Fitting a nanobody to a Halomonas DUF1232 protein

How do you cover an oily surface that is threaded with charge? That was the problem posed by this site on a DUF1232 domain-containing protein from Halomonas, where leucines and aromatic rings sat among aspartates, lysines and arginines. Hiding hydrocarbon from water generally helps binding, but burying a charged group is costly unless it finds a polar partner.

The target sequence: MINFHYQAYAKHFSNRAFWKKVKSLPGTFRDLIYYAKLLWYVMQEPGVPVAMKAAAVGALGYLISPVDMVPDVLPGGLVDDLAVVMSVLKMLDAYITPDMRRRARE

The starting nanobody, 118 residues long: EVQLVESGGGLVQPGRSLTLSCAASGFDFDIYAMGWYRQAPGKQRELVAAISILSTDYADSVKGRFTISRDNAKNSIYLQMNSLRPEDTALYYCARISQNVKRPYLVWGQGTQVTVSS

Backbone model:
């Protein structure tokens, strides 16, 4: 488990909850919207290790999680939604394809 | 601990240029949006320029005159201010801009004074 501190948020993740959340976000979150969608596409890739898929589910669950979650002083200090998503995406860089990037822009 | 340290402010004549710098530490710099804000006496702090992973944004009052940039290797952002006007006089702050849908927040530097006067 590389990024275990996001596992508590995995319970909030489902495909339905994720897309509902993303479609509700205003355009001021365009970076977050793009990278969250990219993570969602990348985690579907069959070759991605189970631990990395679990980290992705935790990160996206954190994004979906309800308001009023206690501020999380995690190892590395990652409380920003974009920073959490990007920390997992950096581990998955080798799995990202141009098609996934195109779909995330849509 | 997150630290943002601004420098490069000063007194300049109208029409001249200044470059502000902000050195950042204590966080993973290259994944955060960053910005420059300014506050003139008696006024609210306002966004001047922002730089994210995908884009830059500017206040209408500074478009074409100011340019924000970042150097991830040096954990720094810069503000090139050309054609300075007296109304640009303000305390300029570096900020780390949160993209948190639940709890938006900013982290501020100490500020650097820019005074544009004859």
């Amino acid at each position: 488990m590389i990024n275990f501190h996001y596992q508590a948020y995995a319970k909030h993740f489902s495909n339905r909850a994720f897309w509902k959340k993303v479609k509700s976000l205003p355009g001021t979150f365009r970076d977050l919207i793009y990278y969250a969608k990219l993570l969602w596409y990348v985690m579907q890739e069959p070759g991605v290790p189970v631990a990395m898929k679990a980290a992705a589910v935790g990160a996206l669950g954190y994004l979906i999680s309800p308001v009023d979650m206690v501020p999380d002083v995690l190892p590395g200090g990652l409380v920003d939604d974009l920073a959490v998503v990007m920390s997992v995406l950096k581990m998955l860089d080798a799995y990202i394809t141009p098609d996934m990037r195109r779909r995330a822009r849509e | 601990e997150v630290q943002l340290v601004e420098s490069g402010g000063g007194l300049v004549q109208p029409g001249r240029s200044l470059t502000l710098s902000c050195a950042a530490s204590g966080f993973d710099f290259d994944i955060y949006a960053m910005g420059w804000y300014r506050q003139a006496p008696g006024k609210q702090r306002e966004l001047v320029a922002a730089i994210s992973i995908l884009s830059t944004d500017y206040a209408d009052s500074v478009k074409g005159r100011f340019t924000i940039s970042r150097d991830n290797a040096k954990n720094s952002i810069y503000l090139q201010m050309n054609s300075l006007r007296p109304e640009d006089t303000a305390l300029y702050y570096c900020a780390r801009i949160s993209q948190n849908v639940k709890r938006p927040y900013l982290v501020w530097g100490q500020g650097t004074q820019v005074t544009v006067s004859s």

Every structure and binding effect described here was computed, and none was measured. Residues are numbered sequentially along each chain, without an antibody numbering scheme.

The nanobody began with all three binding loops engaged. In CDR1, D28 and D30 formed salt bridges with target K90, while CDR2 lay against target D31, Y34 and Y35. In CDR3, Q99 through K102 combined hydrogen bonds around target D80 and D81 with hydrophobic contacts. Each round made one or more swaps in the current lead, the best design up to that point.

Round 1 set the D30T, S52N and L54Y variant against the starting design, and its predicted binding was far inferior. Binder D30 had paired with target K90, S52 had hydrogen-bonded to target D31, and L54 had rested on target D31 and Y34. The variant could not be placed reliably, so no single swap could be blamed.

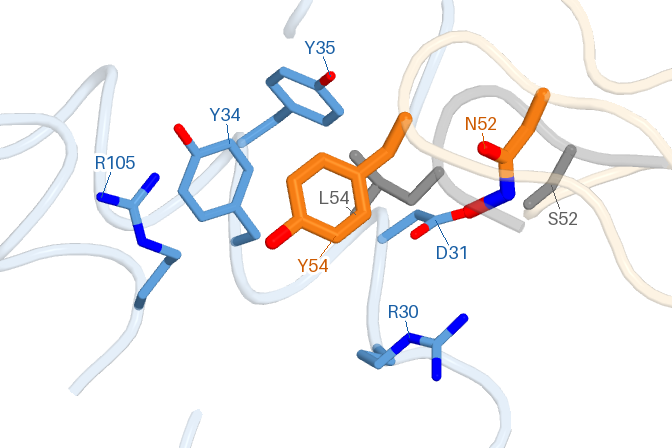
L54Y and S52N near target R30, D31, Y34 and Y35, with old side chains in gray, new ones in orange and target residues in blue. In every panel, a dashed line is a polar contact in that particular model; the text counts only contacts that most of the models share.

When round 2 put L54D into the binder, predicted affinity fell. This CDR2 leucine had leaned against target D31 and Y34. An aspartate there would plausibly give up that cover and repel target D31, though there was no dependable structure to confirm it.

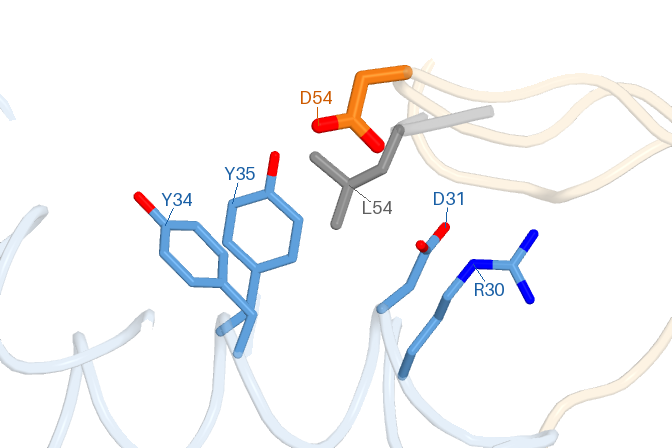
L54D, laid onto the earlier design's pose, beside target R30, D31, Y34 and Y35.

In round 3, D30S appeared inconsequential for modelled binding, and the current lead stayed. Serine lost the salt bridge to target K90, while binder K102 gained contacts with target S65 and V70. The bridge may have been dispensable because binder D28 already paired with the same lysine.

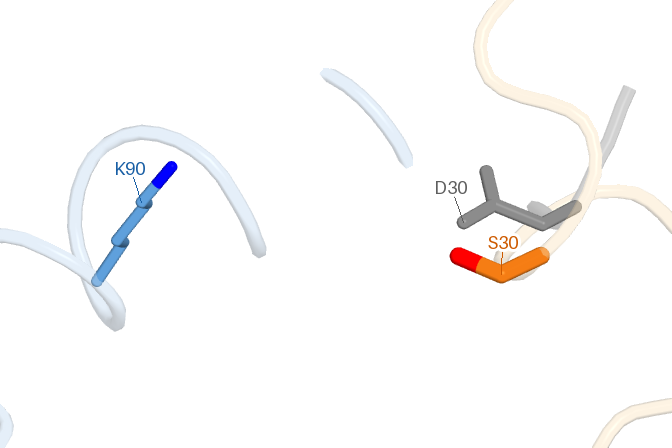
D30S beside target K90.

Round 4 placed A33R in CDR1, giving what was predicted to be a better binder than the current lead. Neither alanine nor arginine held a steady contact with the target, and the only gain was binder K102 touching target S65, so the contacts did not explain the improvement. A33R was carried forward.

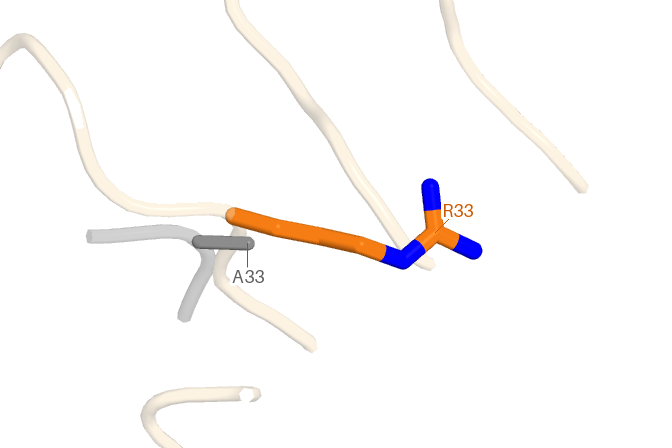
A33R, with no target residue close enough to be drawn.

With Y32F, S52D and S98T in round 5, the binder was expected to bind much less readily. Binder Y32 had lain against target D80, while S52 and S98 had grazed target D31 and D80, respectively. No trustworthy complex emerged. A new acid beside target D31 was one possible cause, but it was not tested alone.

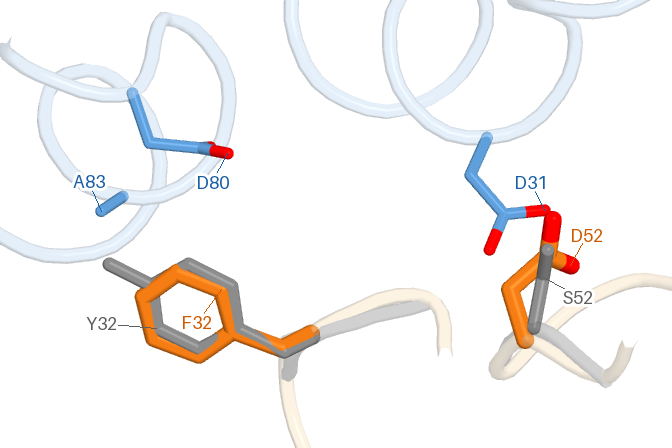
Y32F and S52D, laid onto the earlier design's pose, near target D31, D80 and A83.

Round 6 compared Q99I with the current lead, and the computed outcome was negative for binding. This CDR3 glutamine had nestled against target F29 and L82, with its backbone hydrogen-bonded to target D80 and D81. Isoleucine kept all of that and added target L32. Elsewhere, binder L54 gained target Y35 and binder K102 lost target S65. Extra hydrophobic contact was not enough, perhaps because the site suited glutamine's unbranched stem or polar tip.

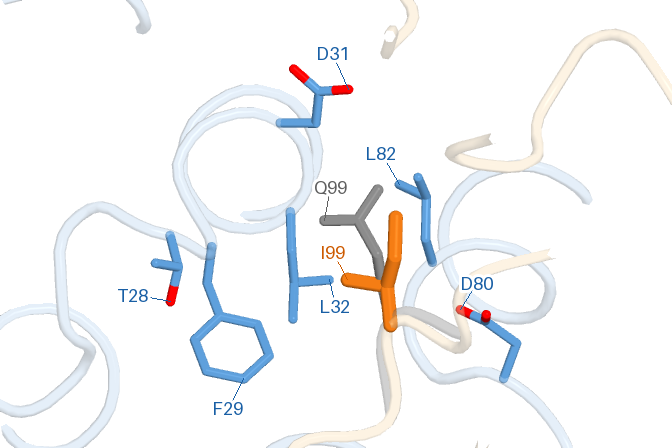
Q99I among target T28, F29, L32, D80 and L82.

In round 7, the Q99L variant was set against the current lead, and its predicted binding proved far inferior. Where glutamine had fitted against target F29 and L82, leucine gave no reliable arrangement. Two differently branched hydrocarbons had now fallen short, suggesting that oily neighbours did not make this a purely oily pocket.

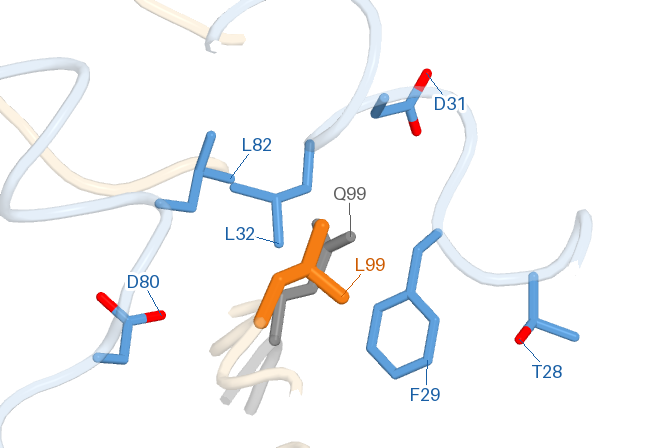
Q99L among target T28, F29, L32, D80 and L82.

When round 8 put D57S into CDR2, predicted affinity held, and the swap was not kept. The salt bridge to target R30 disappeared, while binder K102 picked up contact with target Y62. Surface ion pairs often earn little because water already solvates both partners well, which may have applied here.

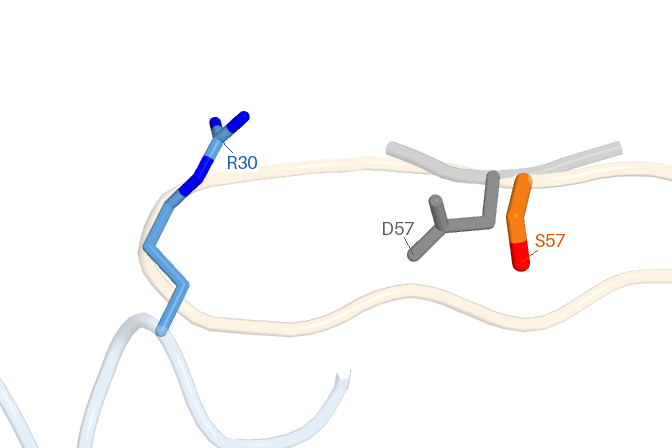
D57S beside target R30.

In round 9, I53A, Q99H and N100G together appeared highly detrimental to modelled binding. Binder I53 had contacted target D31 and Y35, Q99 had sat against target F29 and L82, and N100 had hydrogen-bonded to the backbone of target V79. With two loops altered and no credible placement, the effects could not be separated.

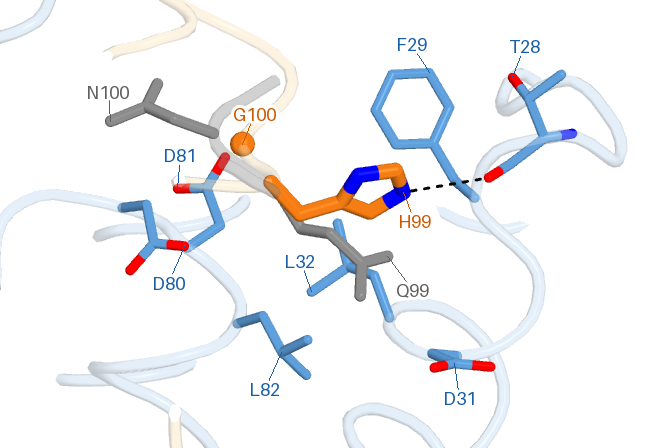
Q99H and N100G near target F29, L32, D80, D81 and L82.

Round 10 placed D57E, N100I and R103K in the binder, which was predicted to be far poorer than the current lead. The original residues had all made polar links, to target R30, V79 and D72 respectively, and the variant's position was uncertain. Two swaps preserved charge, but salt bridges also depend on reach, and an isoleucine side chain cannot hydrogen-bond. Any of the three could have mattered.

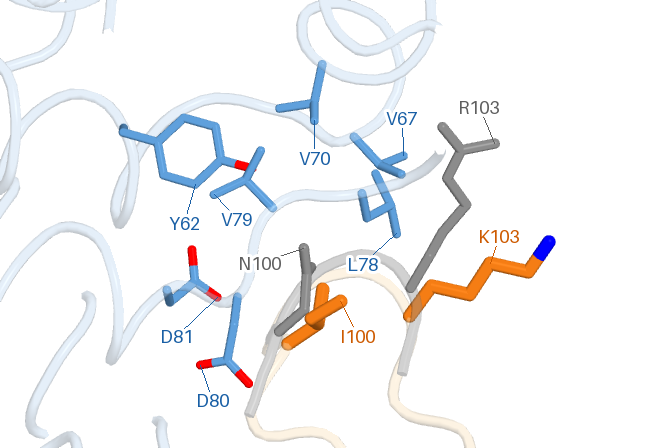
N100I and R103K near target Y62, V70, L78, V79, D80 and D81.

With S98A in round 11, the binder was expected to bind less readily. Serine and alanine both only brushed target D80, while binder N100 gained contact with target D81 and binder K102 lost target S65. The serine hydroxyl may have helped to position CDR3, though the contacts offered no clear explanation.

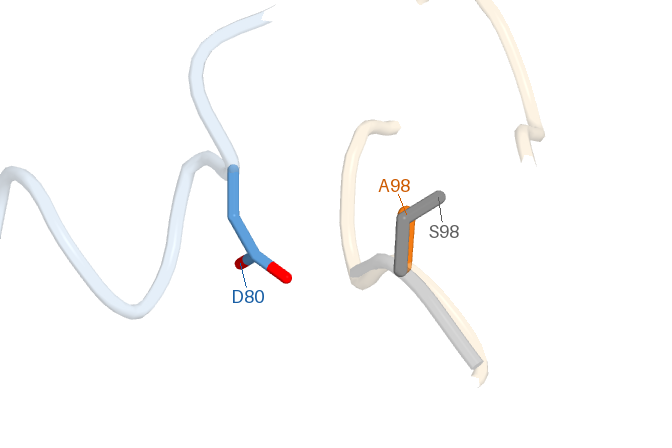
S98A beside target D80.

Round 12 compared S52N, V101I and K102H with the current lead, and the computed outcome was strongly negative. Binder S52 had only skimmed target D31, but V101 had been tucked against target L25, F29 and L63. Binder K102 had paired with target D81 and hydrogen-bonded to the backbone of target Y62. The variant found no convincing fit. Isoleucine might have crowded the valine's niche, and the shorter, mostly neutral histidine might have replaced lysine poorly, but neither idea was tested separately.

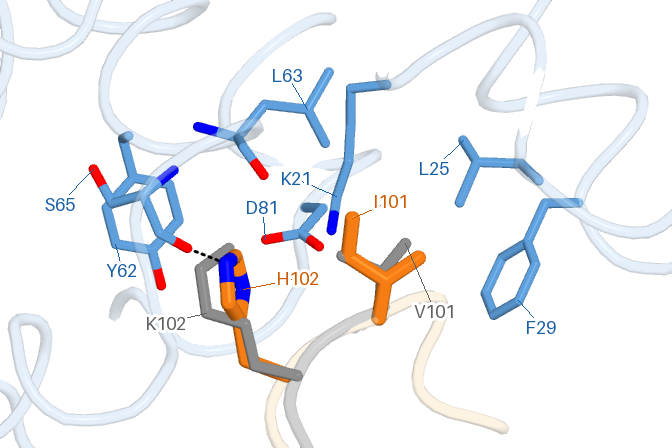
K102H and V101I among target L25, F29, Y62, L63, S65 and D81.

Round 13 set the I31N, R103S and Y105I variant against the current lead, and its predicted binding was far inferior. Binder I31 had covered target A83 and M86, R103 had paired with target D72, and Y105 had rested on target L78. The new contacts could not be read with confidence, though a combined loss of hydrophobic cover and charge pairing was plausible.

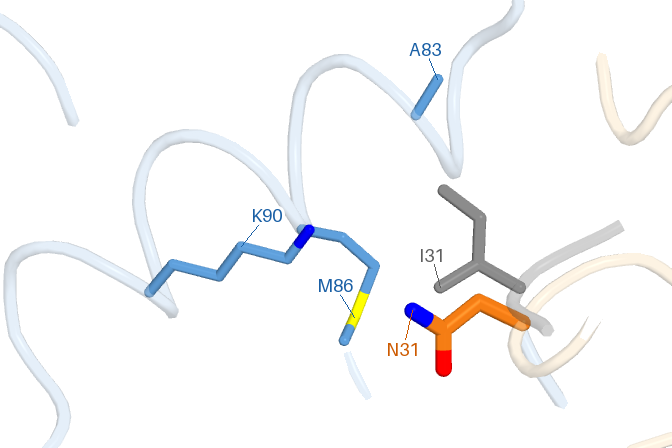
I31N near target A83, M86 and K90.

When round 14 put Q99H into the binder on its own, predicted affinity fell. No dependable structure showed the ring taking glutamine's place against target F29 and L82. Since histidine can also hydrogen-bond, polarity alone seemed insufficient, and glutamine's reach and flexibility probably counted too.

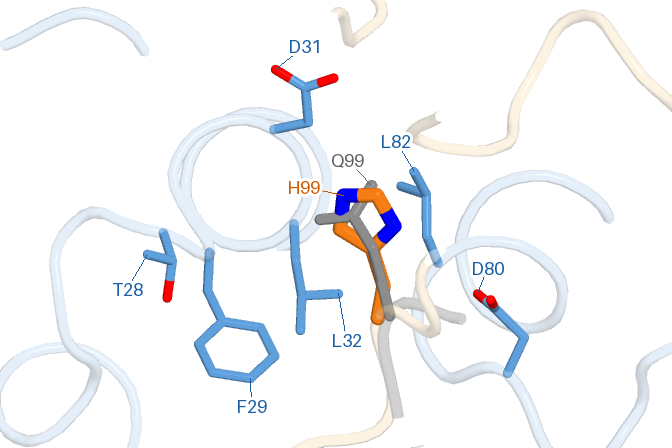
Q99H among target T28, F29, L32, D80 and L82.

In round 15, D28E, S52V and I53A together appeared beneficial to modelled binding, and all three were carried forward. The longer binder E28 kept the bridge to target K90 and reached the backbone of target M1 and I2. Binder V52 settled against target D31 and L82, where serine had hardly made contact. Binder A53 kept target Y35 but released target D31, and binder L54 lost target D31 and Y34. Meanwhile, CDR1 gained contacts with target A83, S87 and K90. The pattern suggested that both loops had reseated, with the credit belonging to the set.

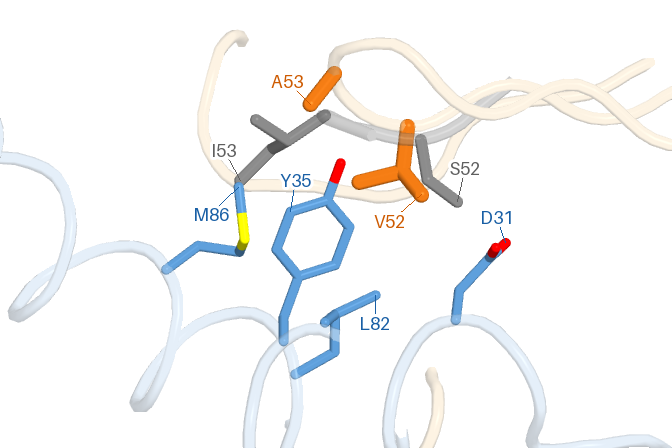
S52V and I53A, with the old binder laid onto the new pose, near target D31, Y35, L82 and M86.

Round 16 placed I97T in CDR3, and the result was predicted to be a better binder than the current lead, so it was kept. Threonine, like isoleucine, scarcely reached target D80. However, binder S98 gained a hydrogen bond to that aspartate, N100 came against it, and K102 gained target V70. Binder Y32 lost target D80, and Q99 lost a backbone hydrogen bond with target D81. The benefit was probably indirect, through a shift in the loop.

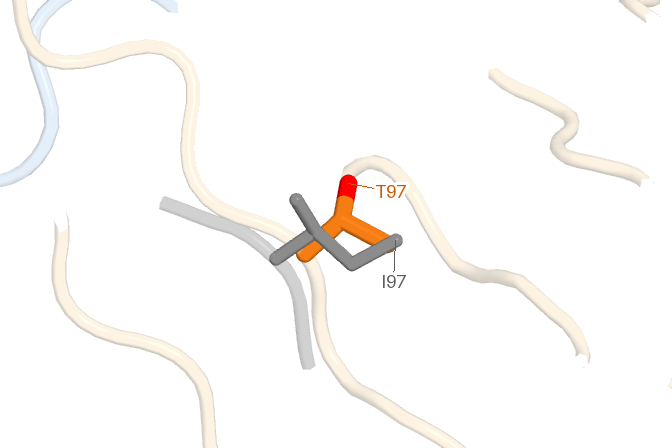
I97T, with no target residue close enough to be drawn.

The best design overall carried D28E, A33R, S52V, I53A and I97T, and was predicted to bind far better than the start.

Its sequence: EVQLVESGGGLVQPGRSLTLSCAASGFEFDIYRMGWYRQAPGKQRELVAAIVALSTDYADSVKGRFTISRDNAKNSIYLQMNSLRPEDTALYYCARTSQNVKRPYLVWGQGTQVTVSS

In its confidently modelled interface, binder R33, initially without a partner, formed a salt bridge with target D31 and touched target L82. Binder Q99 hydrogen-bonded to the backbone of target T28 and L32, a possible reason why its replacements had fared poorly.

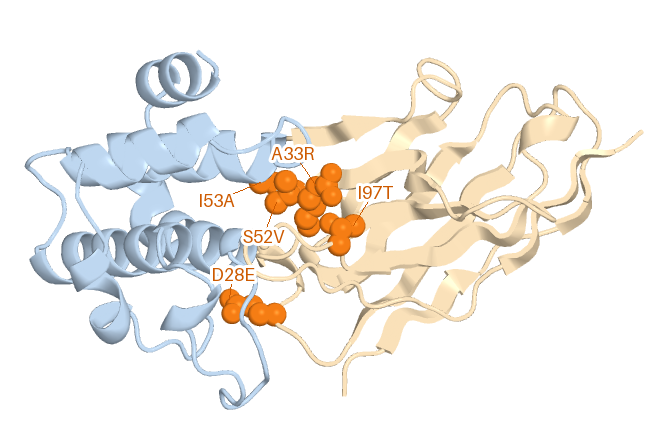
The final complex, with the target in pale blue, the binder in pale orange and side chains that differ from the start as orange spheres.

So what did this target want? The predictions favored a CDR3 that matched its mixed chemistry: a hydroxyl at binder position 98 for target D80, and glutamine at 99 to reach backbone groups among hydrophobic side chains. The best design also retained an amide at 100, a compact hydrophobe at 101, and positive charges at 102 and 103 for target D81 and D72, although these positions were only ever changed in groups.

Around that core, the predictions favored threonine at binder position 97, arginine at 33, and the combination of glutamate at 28 with small hydrophobes at 52 and 53, while I31 covered target A83 and M86. The binder's acids at 30 and 57 each looked optional when tested. The predictions argued against aspartate at 54, alanine at 98, and isoleucine, leucine or histidine at 99, and every multiple swap that reached into CDR3 was predicted to bind far worse.